User: The target is shikimate kinase from Alphaproteobacteria.

Target sequence: MMGILKSMQKIHIPKPIVLVGMMGAGKSSLGSRLADRLGLDFVDADTEIEAAAGMSIAEIFETHGEAAFRDGERRVIARLLNAEPRVLALGGGAFGDASTRADVLNRAISIWLDVPIDELVERVKRKPGKRPLLANTNVHEKITSLMHARAPHYGEADIRADISHKSHDGAINRLVELLHAHLHQNPSTA

Starting binder: MSSFRKFLEDMEGYMDGDEMDDFVRFLKSKGHEDYVKLSYEQLEKLYKEFLKEQASSSSSSSSQ

In silico complex, binder last:
Amino acid sequence: MMGILKSMQKIHIPKPIVLVGMMGAGKSSLGSRLADRLGLDFVDADTEIEAAAGMSIAEIFETHGEAAFRDGERRVIARLLNAEPRVLALGGGAFGDASTRADVLNRAISIWLDVPIDELVERVKRKPGKRPLLANTNVHEKITSLMHARAPHYGEADIRADISHKSHDGAINRLVELLHAHLHQNPSTA
Amino acid sequence: MSSFRKFLEDMEGYMDGDEMDDFVRFLKSKGHEDYVKLSYEQLEKLYKEFLKEQASSSSSSSSQ
């Protein structure tokens, strides 16, 4: 009986799935693969912010300043949360904004992609060509301090996904497993 | 394009938008309201100071 209901593993996703986590955690790469597995669209919030502004985030800071970036980020994320369910990757610090965090916690299933600091450092260092300043900074110290500042908010996410040392397929299988467990233990929430 | 924009572009993938926000607020706190006019070398130096202050992780801005 249960074997023929393997389609019970086809998860109905009633609200957006939001991925939070540090840079290098795989929010975009794993997010797009997770969306494919669930039959949902994938959206990267930073990409949407740039599309709405018609310019890069660096250009927003240069031309309009930090307040315009923050306001744009809040508006874009709120709009995406009101749309049909999809997988949404947030920029690494967006979940630190109290307004955004409250919206996500109320309207989405949030998943913290929890990757050990040593793995994050290794992933960041693997692509040094775009970041010549990394040769002159202690990447490990930077990522450690950012994690300490952000982990209390990441810890508020609905699901903490330990995806250390996993292949992409292994990480996706784990994420689907955690989502399935979450939805079955909380089939309706206020 | 300003040295500030080029600095942020060089940091793509290493510094997210929230860290850019924090860095700009740090620059203003050090008297650099017109941070777009800072040189690349000045930005590198100030970014290292910013990282040291961020590593302190205290609500007080105590310097060492």
């Amino acid at each position: 009986m249960m074997g023929i209901l393997k389609s019970m593993q086809k998860i109905h996703i009633p609200k957006p799935i939001v991925l939070v986590g540090m840079m290098g955690a795989g929010k975009s790469s794993l997010g797009s693969r997770l969306a494919d597995r669930l039959g949902l669209d994938f959206v990267d919030a930073d990409t949407e912010i740039e599309a709405a502004a018609g310019m890069s985030i660096a250009e927003i800071f240069e031309t309009h300043g930090e307040a315009a970036f923050r306001d744009g980020e809040r508006r874009v994320i709120a709009r995406l949360l009101n749309a049909e369910p999809r997988v949404l990757a947030l920029g690494g610090g967006a979940f630190g904004d109290a307004s955004t965090r409250a919206d996500v916690l109320n309207r989405a299933i949030s998943i913290w992609l929890d990757v050990p600091i040593d793995e994050l450092v290794e992933r960041v260092k693997r692509k040094p060509g775009k970041r010549p300043l990394l040769a002159n900074t202690n990447v490990h110290e930077k990522i450690t301090s950012l994690m300490h500042a952000r982990a209390p908010h990441y810890g508020e996410a609905d699901i903490r996904a330990d995806i250390s040392h996993k292949s992409h397929d292994g990480a996706i299988n784990r994420l689907v497993e955690l989502l399935h467990a979450h939805l079955h233990q909380n089939p309706s929430t206020a | 394009m300003s040295s500030f924009r080029k600095f942020l572009e060089d940091m793509e993938g290493y510094m997210d938008g929230d860290e850019m926000d924090d860095f700009v607020r740090f620059l203003k706190s050090k008297g650099h309201e017109d941070y777009v006019k800072l040189s690349y070398e000045q930005l590198e130096k100030l970014y290292k100071e910013f990282l040291k202050e961020q590593a302190s992780s205290s609500s007080s801005s105590s310097s060492q």

All structures and effects discussed here are predicted, and none is measured. What does D18S do to the binder in the first round?

Advisor: Computed binding goes up, and D18S enters the parent sequence. In the binder's second helix, Asp18 forms a salt bridge with target Arg70 and rests against target Gly93. Serine keeps only the Gly93 contact. The salt bridge appears dispensable, though the contacts don't explain why giving it up helps.

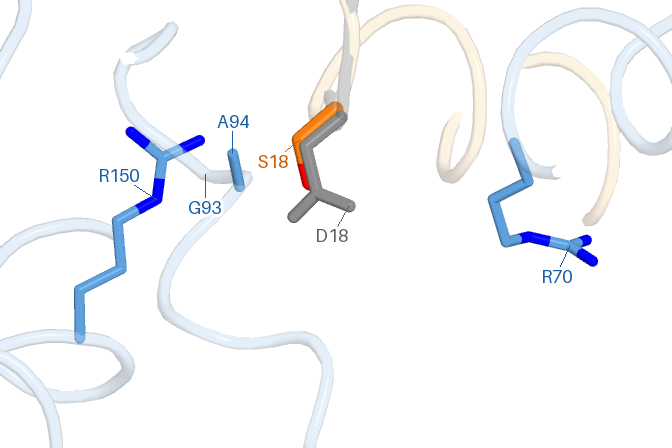
D18S, with the old side chain in gray, the new one in orange, and target Arg70, Gly93, Ala94 and Arg150 in blue. These views use one predicted model apiece and draw its polar contacts as dashes; the text counts only contacts that most of the models share.

User: What about Y35R?

Advisor: It is predicted to weaken binding greatly, so the parent sequence stays. Either side chain at this binder loop position hydrogen-bonds to the backbone of target Phe61, but neighboring binder Val36 loses its contact with target Glu62. Arginine may shift the loop in this particular sequence.

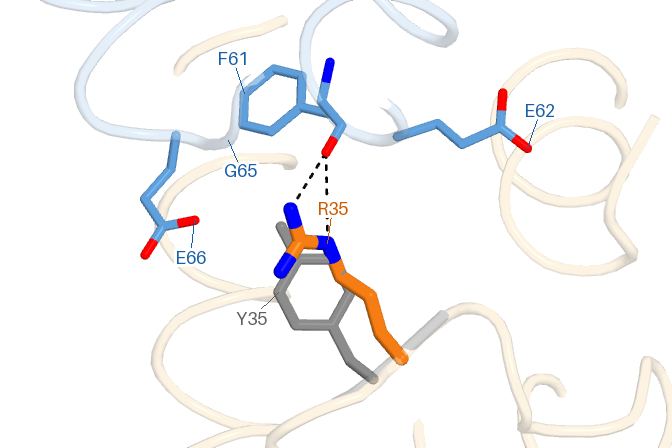
Y35R beside target Phe61, Glu62, Gly65 and Glu66.

User: How does G13L fare?

Advisor: The variant is far less likely to bind, by the model, and is dropped. Binder Gly13 lies in a loop that only grazes target Met23 and Val124. With leucine there, the binder has no reliable placement on the target. The loop may need glycine's small size or its unusual backbone freedom.

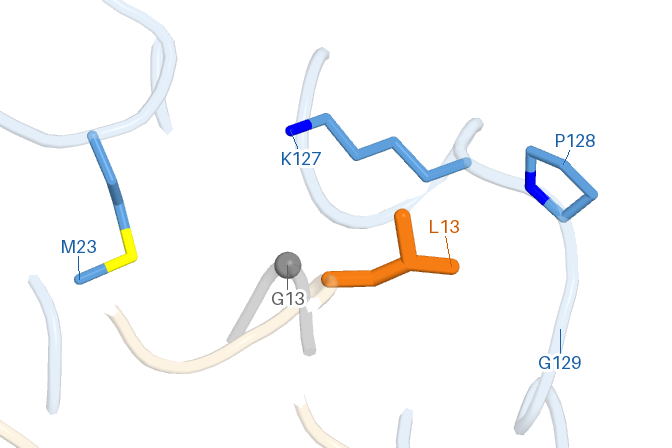
G13L near target Met23, Lys127, Pro128 and Gly129.

User: And D16K+S18G+V36R?

Advisor: The predicted effect is strongly negative, and none is kept. In the parent sequence, loop residue Asp16 touches target Met23 and pairs with target Arg150, helical Ser18 meets target Gly93, and loop residue Val36 meets target Glu62. The variant's binding arrangement is too uncertain to read. Lysine could repel target Arg150, and glycine could loosen the helix, but no single mutation can be blamed.

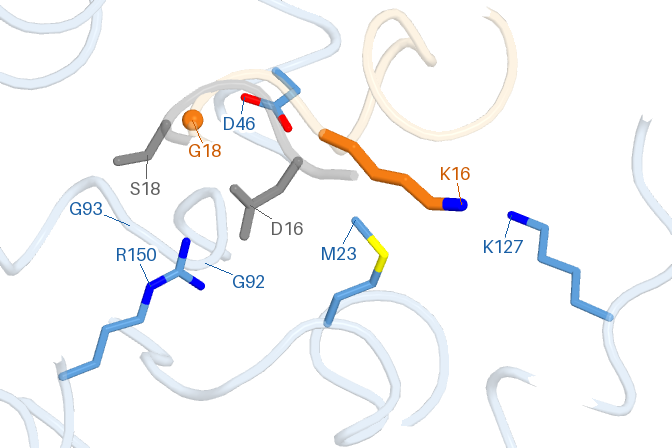
D16K and S18G laid onto the parent's pose, with target Met23, Gly93 and Arg150.

User: What happens with D21A?

Advisor: It is predicted to be beneficial and is carried forward. Asp21, in the binder's second helix, contacts target Phe61 and Glu66 and forms a salt bridge with target Arg70. Alanine retains just the Phe61 contact, while binder Asp22 takes over the bridge and the backbone of binder Gln54 gains a hydrogen bond to target Ser145. A small, helix-favoring methyl group plausibly suits an aromatic and an acidic neighbor better than a carboxylate does.

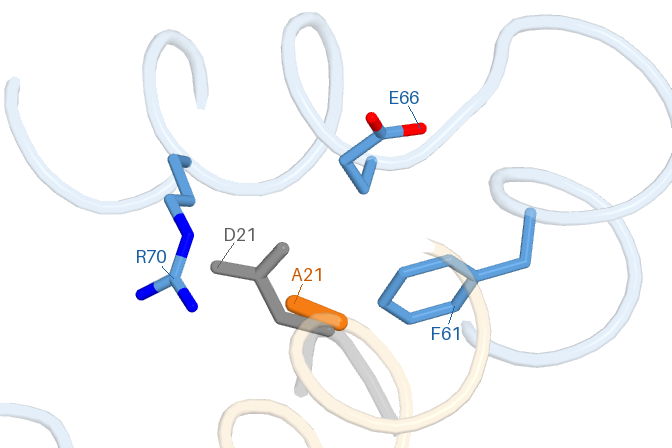
D21A with target Phe61, Glu66 and Arg70.

User: What does E44Q do?

Advisor: Computed binding is about the same, so the parent sequence stands. Glu44, in the binder's third helix, has no lasting target contact, and glutamine only brushes target Leu133. Hydrogen bonds from binder Ser18 to target Gly93 and from binder Gln54 to target Ser145 disappear at no evident cost.

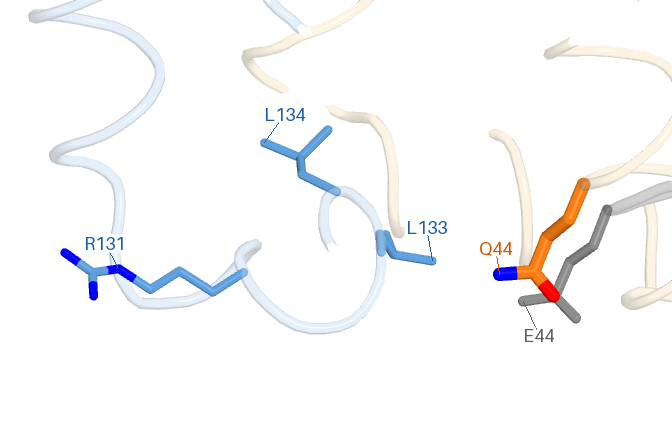
E44Q near target Arg131, Leu133 and Leu134.

User: How about G17S+E44Q+Q54M?

Advisor: This combination is predicted to strengthen binding, and all three join the parent sequence. In the binder's second helix, Gly17 hardly reaches target Phe61 and Phe69, whereas serine hydrogen-bonds to target Asp46 and nestles against Ile57 and Phe69. In the third helix, Met54 trades a backbone hydrogen bond to target Ser145 for packing against Ser145 and Leu146. Binder Gln44 again just brushes target Leu133.

Elsewhere, binder Ser18 moves its hydrogen bond from target Gly93 to Arg70, binder Asp22 loses its salt bridge, and binder Glu19 settles against target Lys142. Since E44Q alone is neutral, the gain probably comes from a closer fit at position 17, 54 or both.

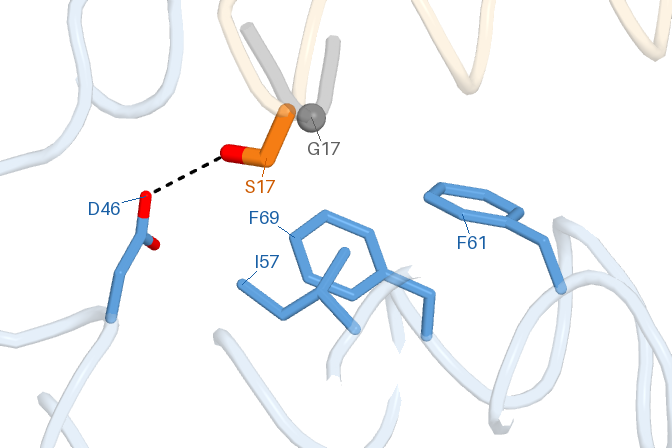
G17S among target Asp46, Ile57, Phe61 and Phe69.

User: What comes of L8G+E12R+D16E?

Advisor: Computed binding goes down sharply, and the set is discarded. Leu8, in the binder's first helix, lies against target Ala58 and Phe61, while glycine scarcely reaches Ala58. In the loop, Arg12 replaces a backbone hydrogen bond to target Arg131 with a salt bridge to target Glu50. Binder Glu16 keeps the contacts with target Met23 and Arg150 and adds a hydrogen bond to the Gly92 backbone.

Binder Ser18 also loses its bond to target Arg70, and binder Glu19 its packing against target Lys142. Losing leucine's nonpolar surface and helix support is a plausible cause, but this round doesn't isolate it.

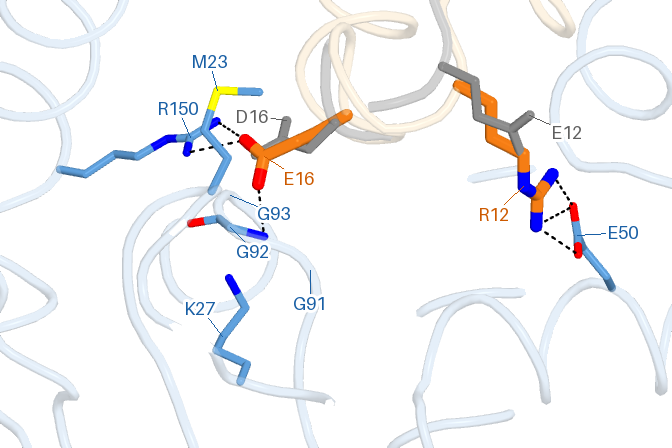
D16E and E12R with target Met23, Glu50, Gly92 and Arg150.

User: And E19K?

Advisor: It is predicted to be highly deleterious and is not kept. Glu19, in the binder's second helix, lies along target Lys142 and forms a salt bridge with it. The lysine variant cannot be placed with confidence, probably because it turns that attraction into repulsion, with target Arg150 also nearby.

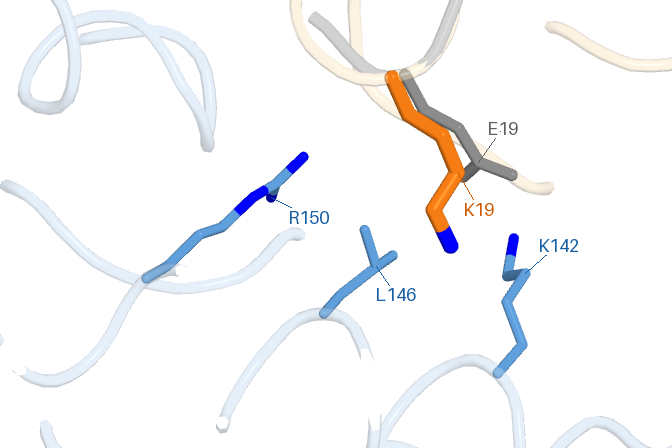
E19K laid onto the parent's pose, with target Lys142, Leu146 and Arg150.

User: What does E19Y do at the same position?

Advisor: The predicted effect is negative, so glutamate stays. Tyrosine contacts target Lys142 and Leu146 but cannot form the salt bridge. Binder Tyr14 also stops packing against target Leu134 and Lys142, and binder Met54 leaves target Ser145. New contacts, including binder Phe7 with target Leu134, apparently don't make up the difference.

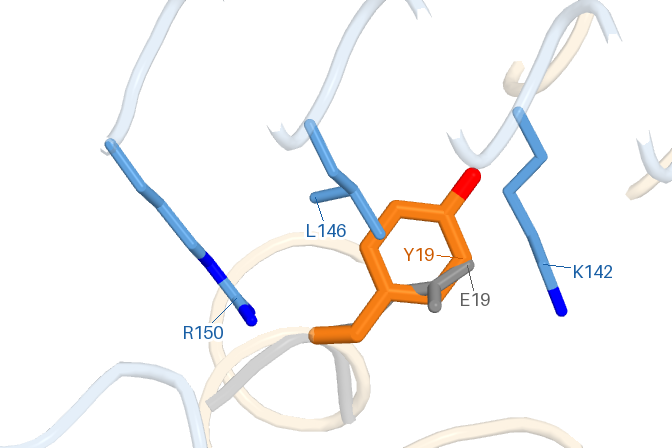
E19Y beside target Lys142, Leu146 and Arg150.

User: How does E19Q+R25N+K48M turn out?

Advisor: By the model, this variant is much less likely to bind, and the parent sequence stands. Binder Gln19 touches target Leu146 instead of pairing with Lys142, and binder Tyr14 again loses packing against target Leu134 and Lys142. In the second helix, R25N removes a positive charge near target Arg70 and adds contact with target Glu66. In the third, K48M swaps a glancing contact with target Asn136 for one with Val139. The missing salt bridge fits the other results at position 19, though the accompanying mutations may contribute.

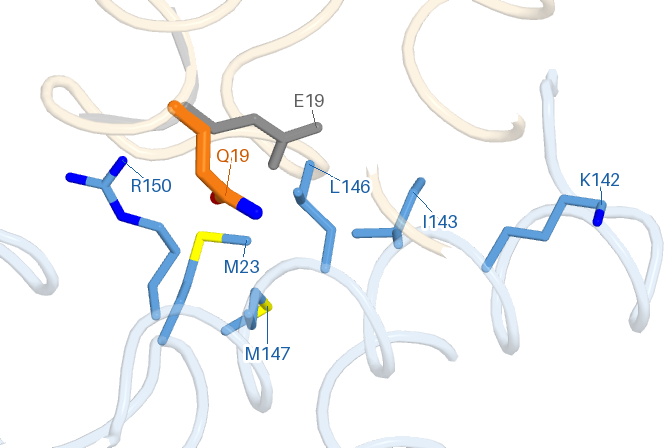
E19Q with target Met23, Lys142, Leu146 and Arg150.

User: What about E9K?

Advisor: The mutation is predicted to be neutral and is left out. Glu9, in the binder's first helix, only skims target Ala58, and lysine skims Ser56 and Ala58. Binder Ser2 loses its backbone hydrogen bond to target Glu62. Charge reversal seems tolerable here, where neither side chain has a charged partner.

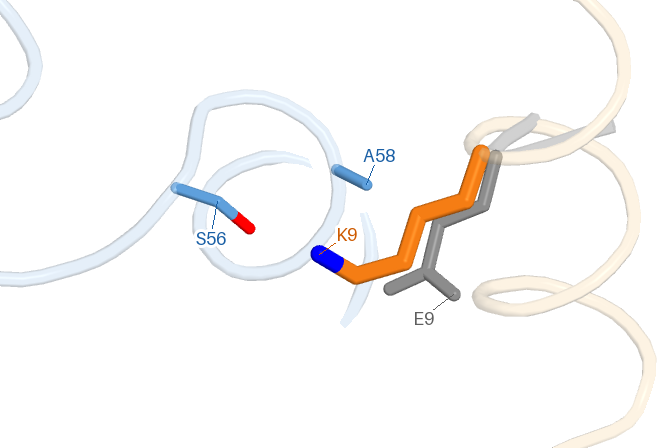
E9K near target Ser56 and Ala58.

User: What does Y35R do in the current parent sequence?

Advisor: This time computed binding is essentially unchanged, and tyrosine stays. The hydrogen bond to the backbone of target Phe61 persists, binder Asp22 gains a salt bridge with target Arg70, and binder Arg25 gains contact with target Glu66. Unlike in the second round, binder Val36 loses no contact, which may explain the difference. A mutation's effect can depend on the sequence around it.

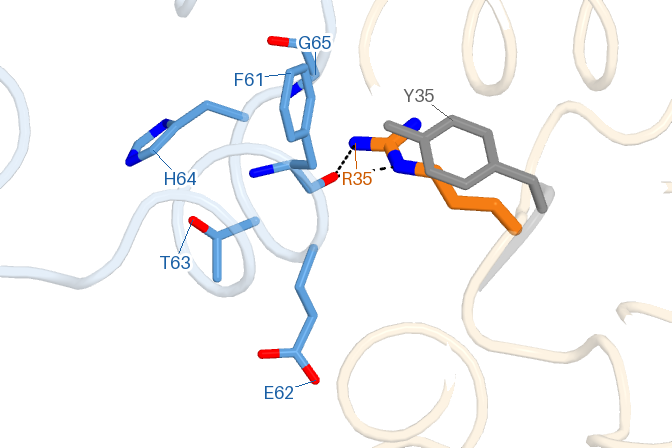
Y35R with target Phe61, Glu62, Thr63, His64 and Gly65.

User: And Y14M?

Advisor: The predicted effect is negligible, so it is not adopted. In the binder's loop, Tyr14 lies against target Val124, Leu134, Val139 and Lys142. Methionine keeps only the backbone hydrogen bond to Lys142. Meanwhile, binder Tyr47 gains a hydrogen bond to that lysine, and binder Asp22 pairs with target Arg70. Either these compensate, or the ring matters less than its contacts suggest.

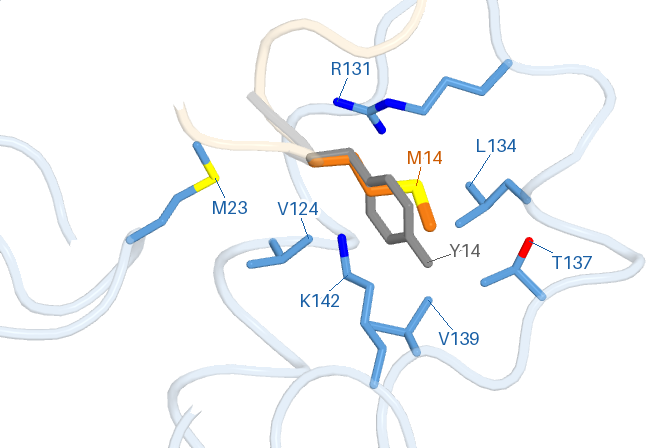
Y14M among target Val124, Leu134, Val139 and Lys142.

User: What happens with S18D, which restores the starting residue?

Advisor: The variant is about as likely to bind, by the model, and serine stays. Binder Ser18 hydrogen-bonds to target Arg70 and touches Gly93. Aspartate makes a salt bridge with Arg70 and hydrogen bonds to the backbone of target Gly93 and Ala94, but it also sits near the negative charge of target Glu73, which may offset those gains. Serine's earlier advantage doesn't show in this background.

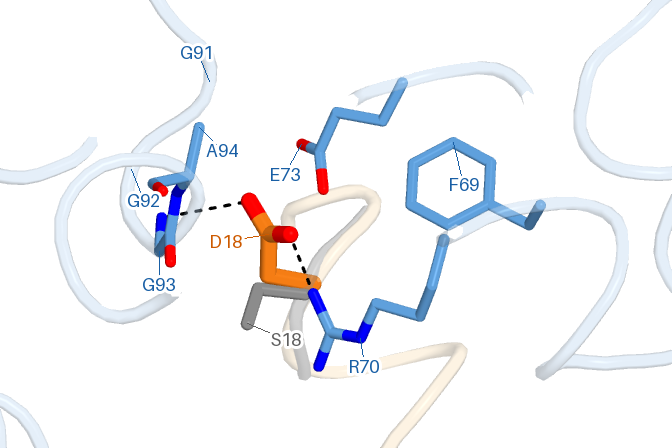
S18D with target Arg70, Glu73, Gly93 and Ala94.

User: How does K6R fare?

Advisor: It is predicted to be neutral and is not carried forward. Neither side chain at this position in the binder's first helix makes persistent contact with the target, and the charge is unchanged.

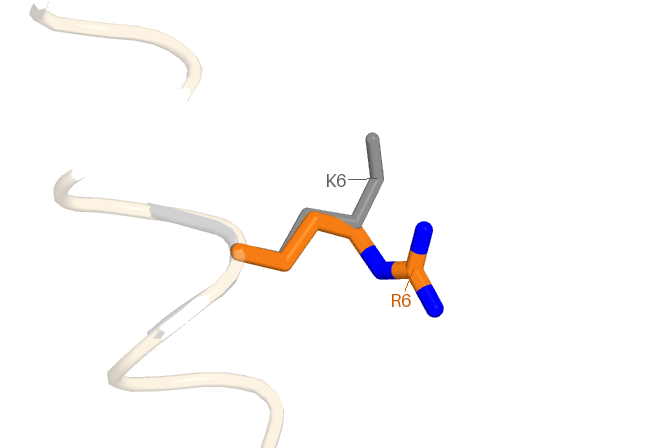
K6R, with no target residue close enough to be drawn.

User: What about F4A+L51V+S58G?

Advisor: Together they are predicted to weaken binding severely, and none is kept. In the binder's first helix, Phe4 rests on target Phe61 and Glu62, contacts that alanine loses. In the third helix, Val51 keeps leucine's contact with target Lys142 and adds Thr137, while Gly58 gives up packing against target Ser145 and a backbone hydrogen bond to His148. Gains elsewhere, such as binder Met54 against target Lys142, don't rescue it. Lost contacts near both ends of the binder are the likely cause, though their shares can't be separated.

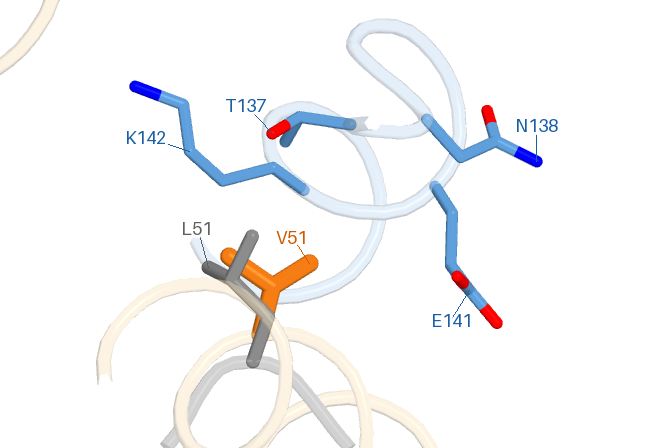
L51V near target Thr137, Asn138, Glu141 and Lys142.

User: What does E19D do?

Advisor: Computed binding goes down, so glutamate remains. Binder Asp19 keeps the salt bridge with target Lys142, adds one with Arg150 and touches Leu146, yet it no longer packs along Lys142. Negative charge alone seems insufficient, and glutamate's extra methylene may provide a better fit against the lysine.

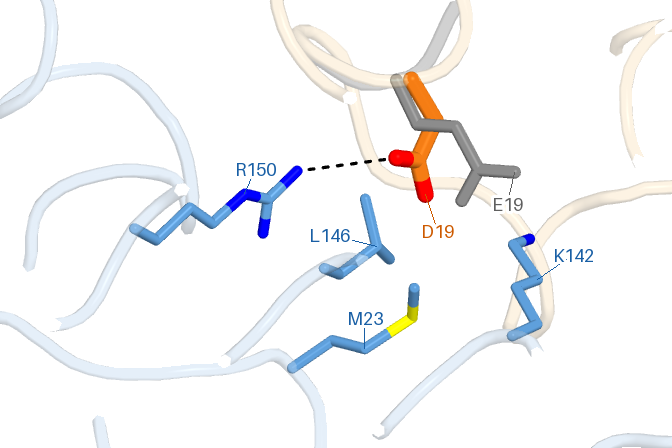
E19D with target Met23, Lys142, Leu146 and Arg150.

User: Which design comes out best overall?

Advisor: The one carrying G17S+D18S+D21A+E44Q+Q54M. By the model, it is far more likely to bind than the starting binder, and its interface is predicted with confidence.

Final sequence: MSSFRKFLEDMEGYMDSSEMADFVRFLKSKGHEDYVKLSYEQLQKLYKEFLKEMASSSSSSSSQ

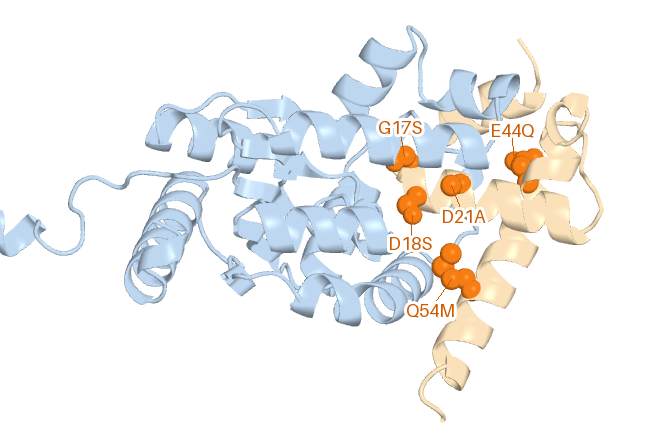
The whole final complex, with the target in pale blue, the binder in pale orange and the side chains that differ from the start as orange spheres.

User: What does this target want from a binder?

Advisor: The predictions favor nonpolar side chains around target Phe61, supplied by binder Phe4, Leu8, Met20, Ala21 and Val24. Alanine's advantage over aspartate at 21 is shown on its own, while the case for bulk at 4 and 8 rests on combined mutations.

They also favor glutamate at binder position 19, apparently matching target Lys142 in both charge and reach. Other modelled salt bridges link binder Asp16 to target Arg150 and binder Arg5 to target Glu59 and Glu62, though neither position is tested alone. A small polar Ser17 near target Asp46 and a nonpolar Met54 near target Leu146 are favored as part of one combination.

In the final background, binder positions 6, 9, 14, 18 and 35 tolerate the substitutions tried, and more contacts don't reliably mean better computed binding. The predictions argue against putting leucine in place of binder Gly13 or replacing Glu19, even with aspartate, and more tentatively against a positive charge at 16 or trimming Phe4, Leu8 and Ser58.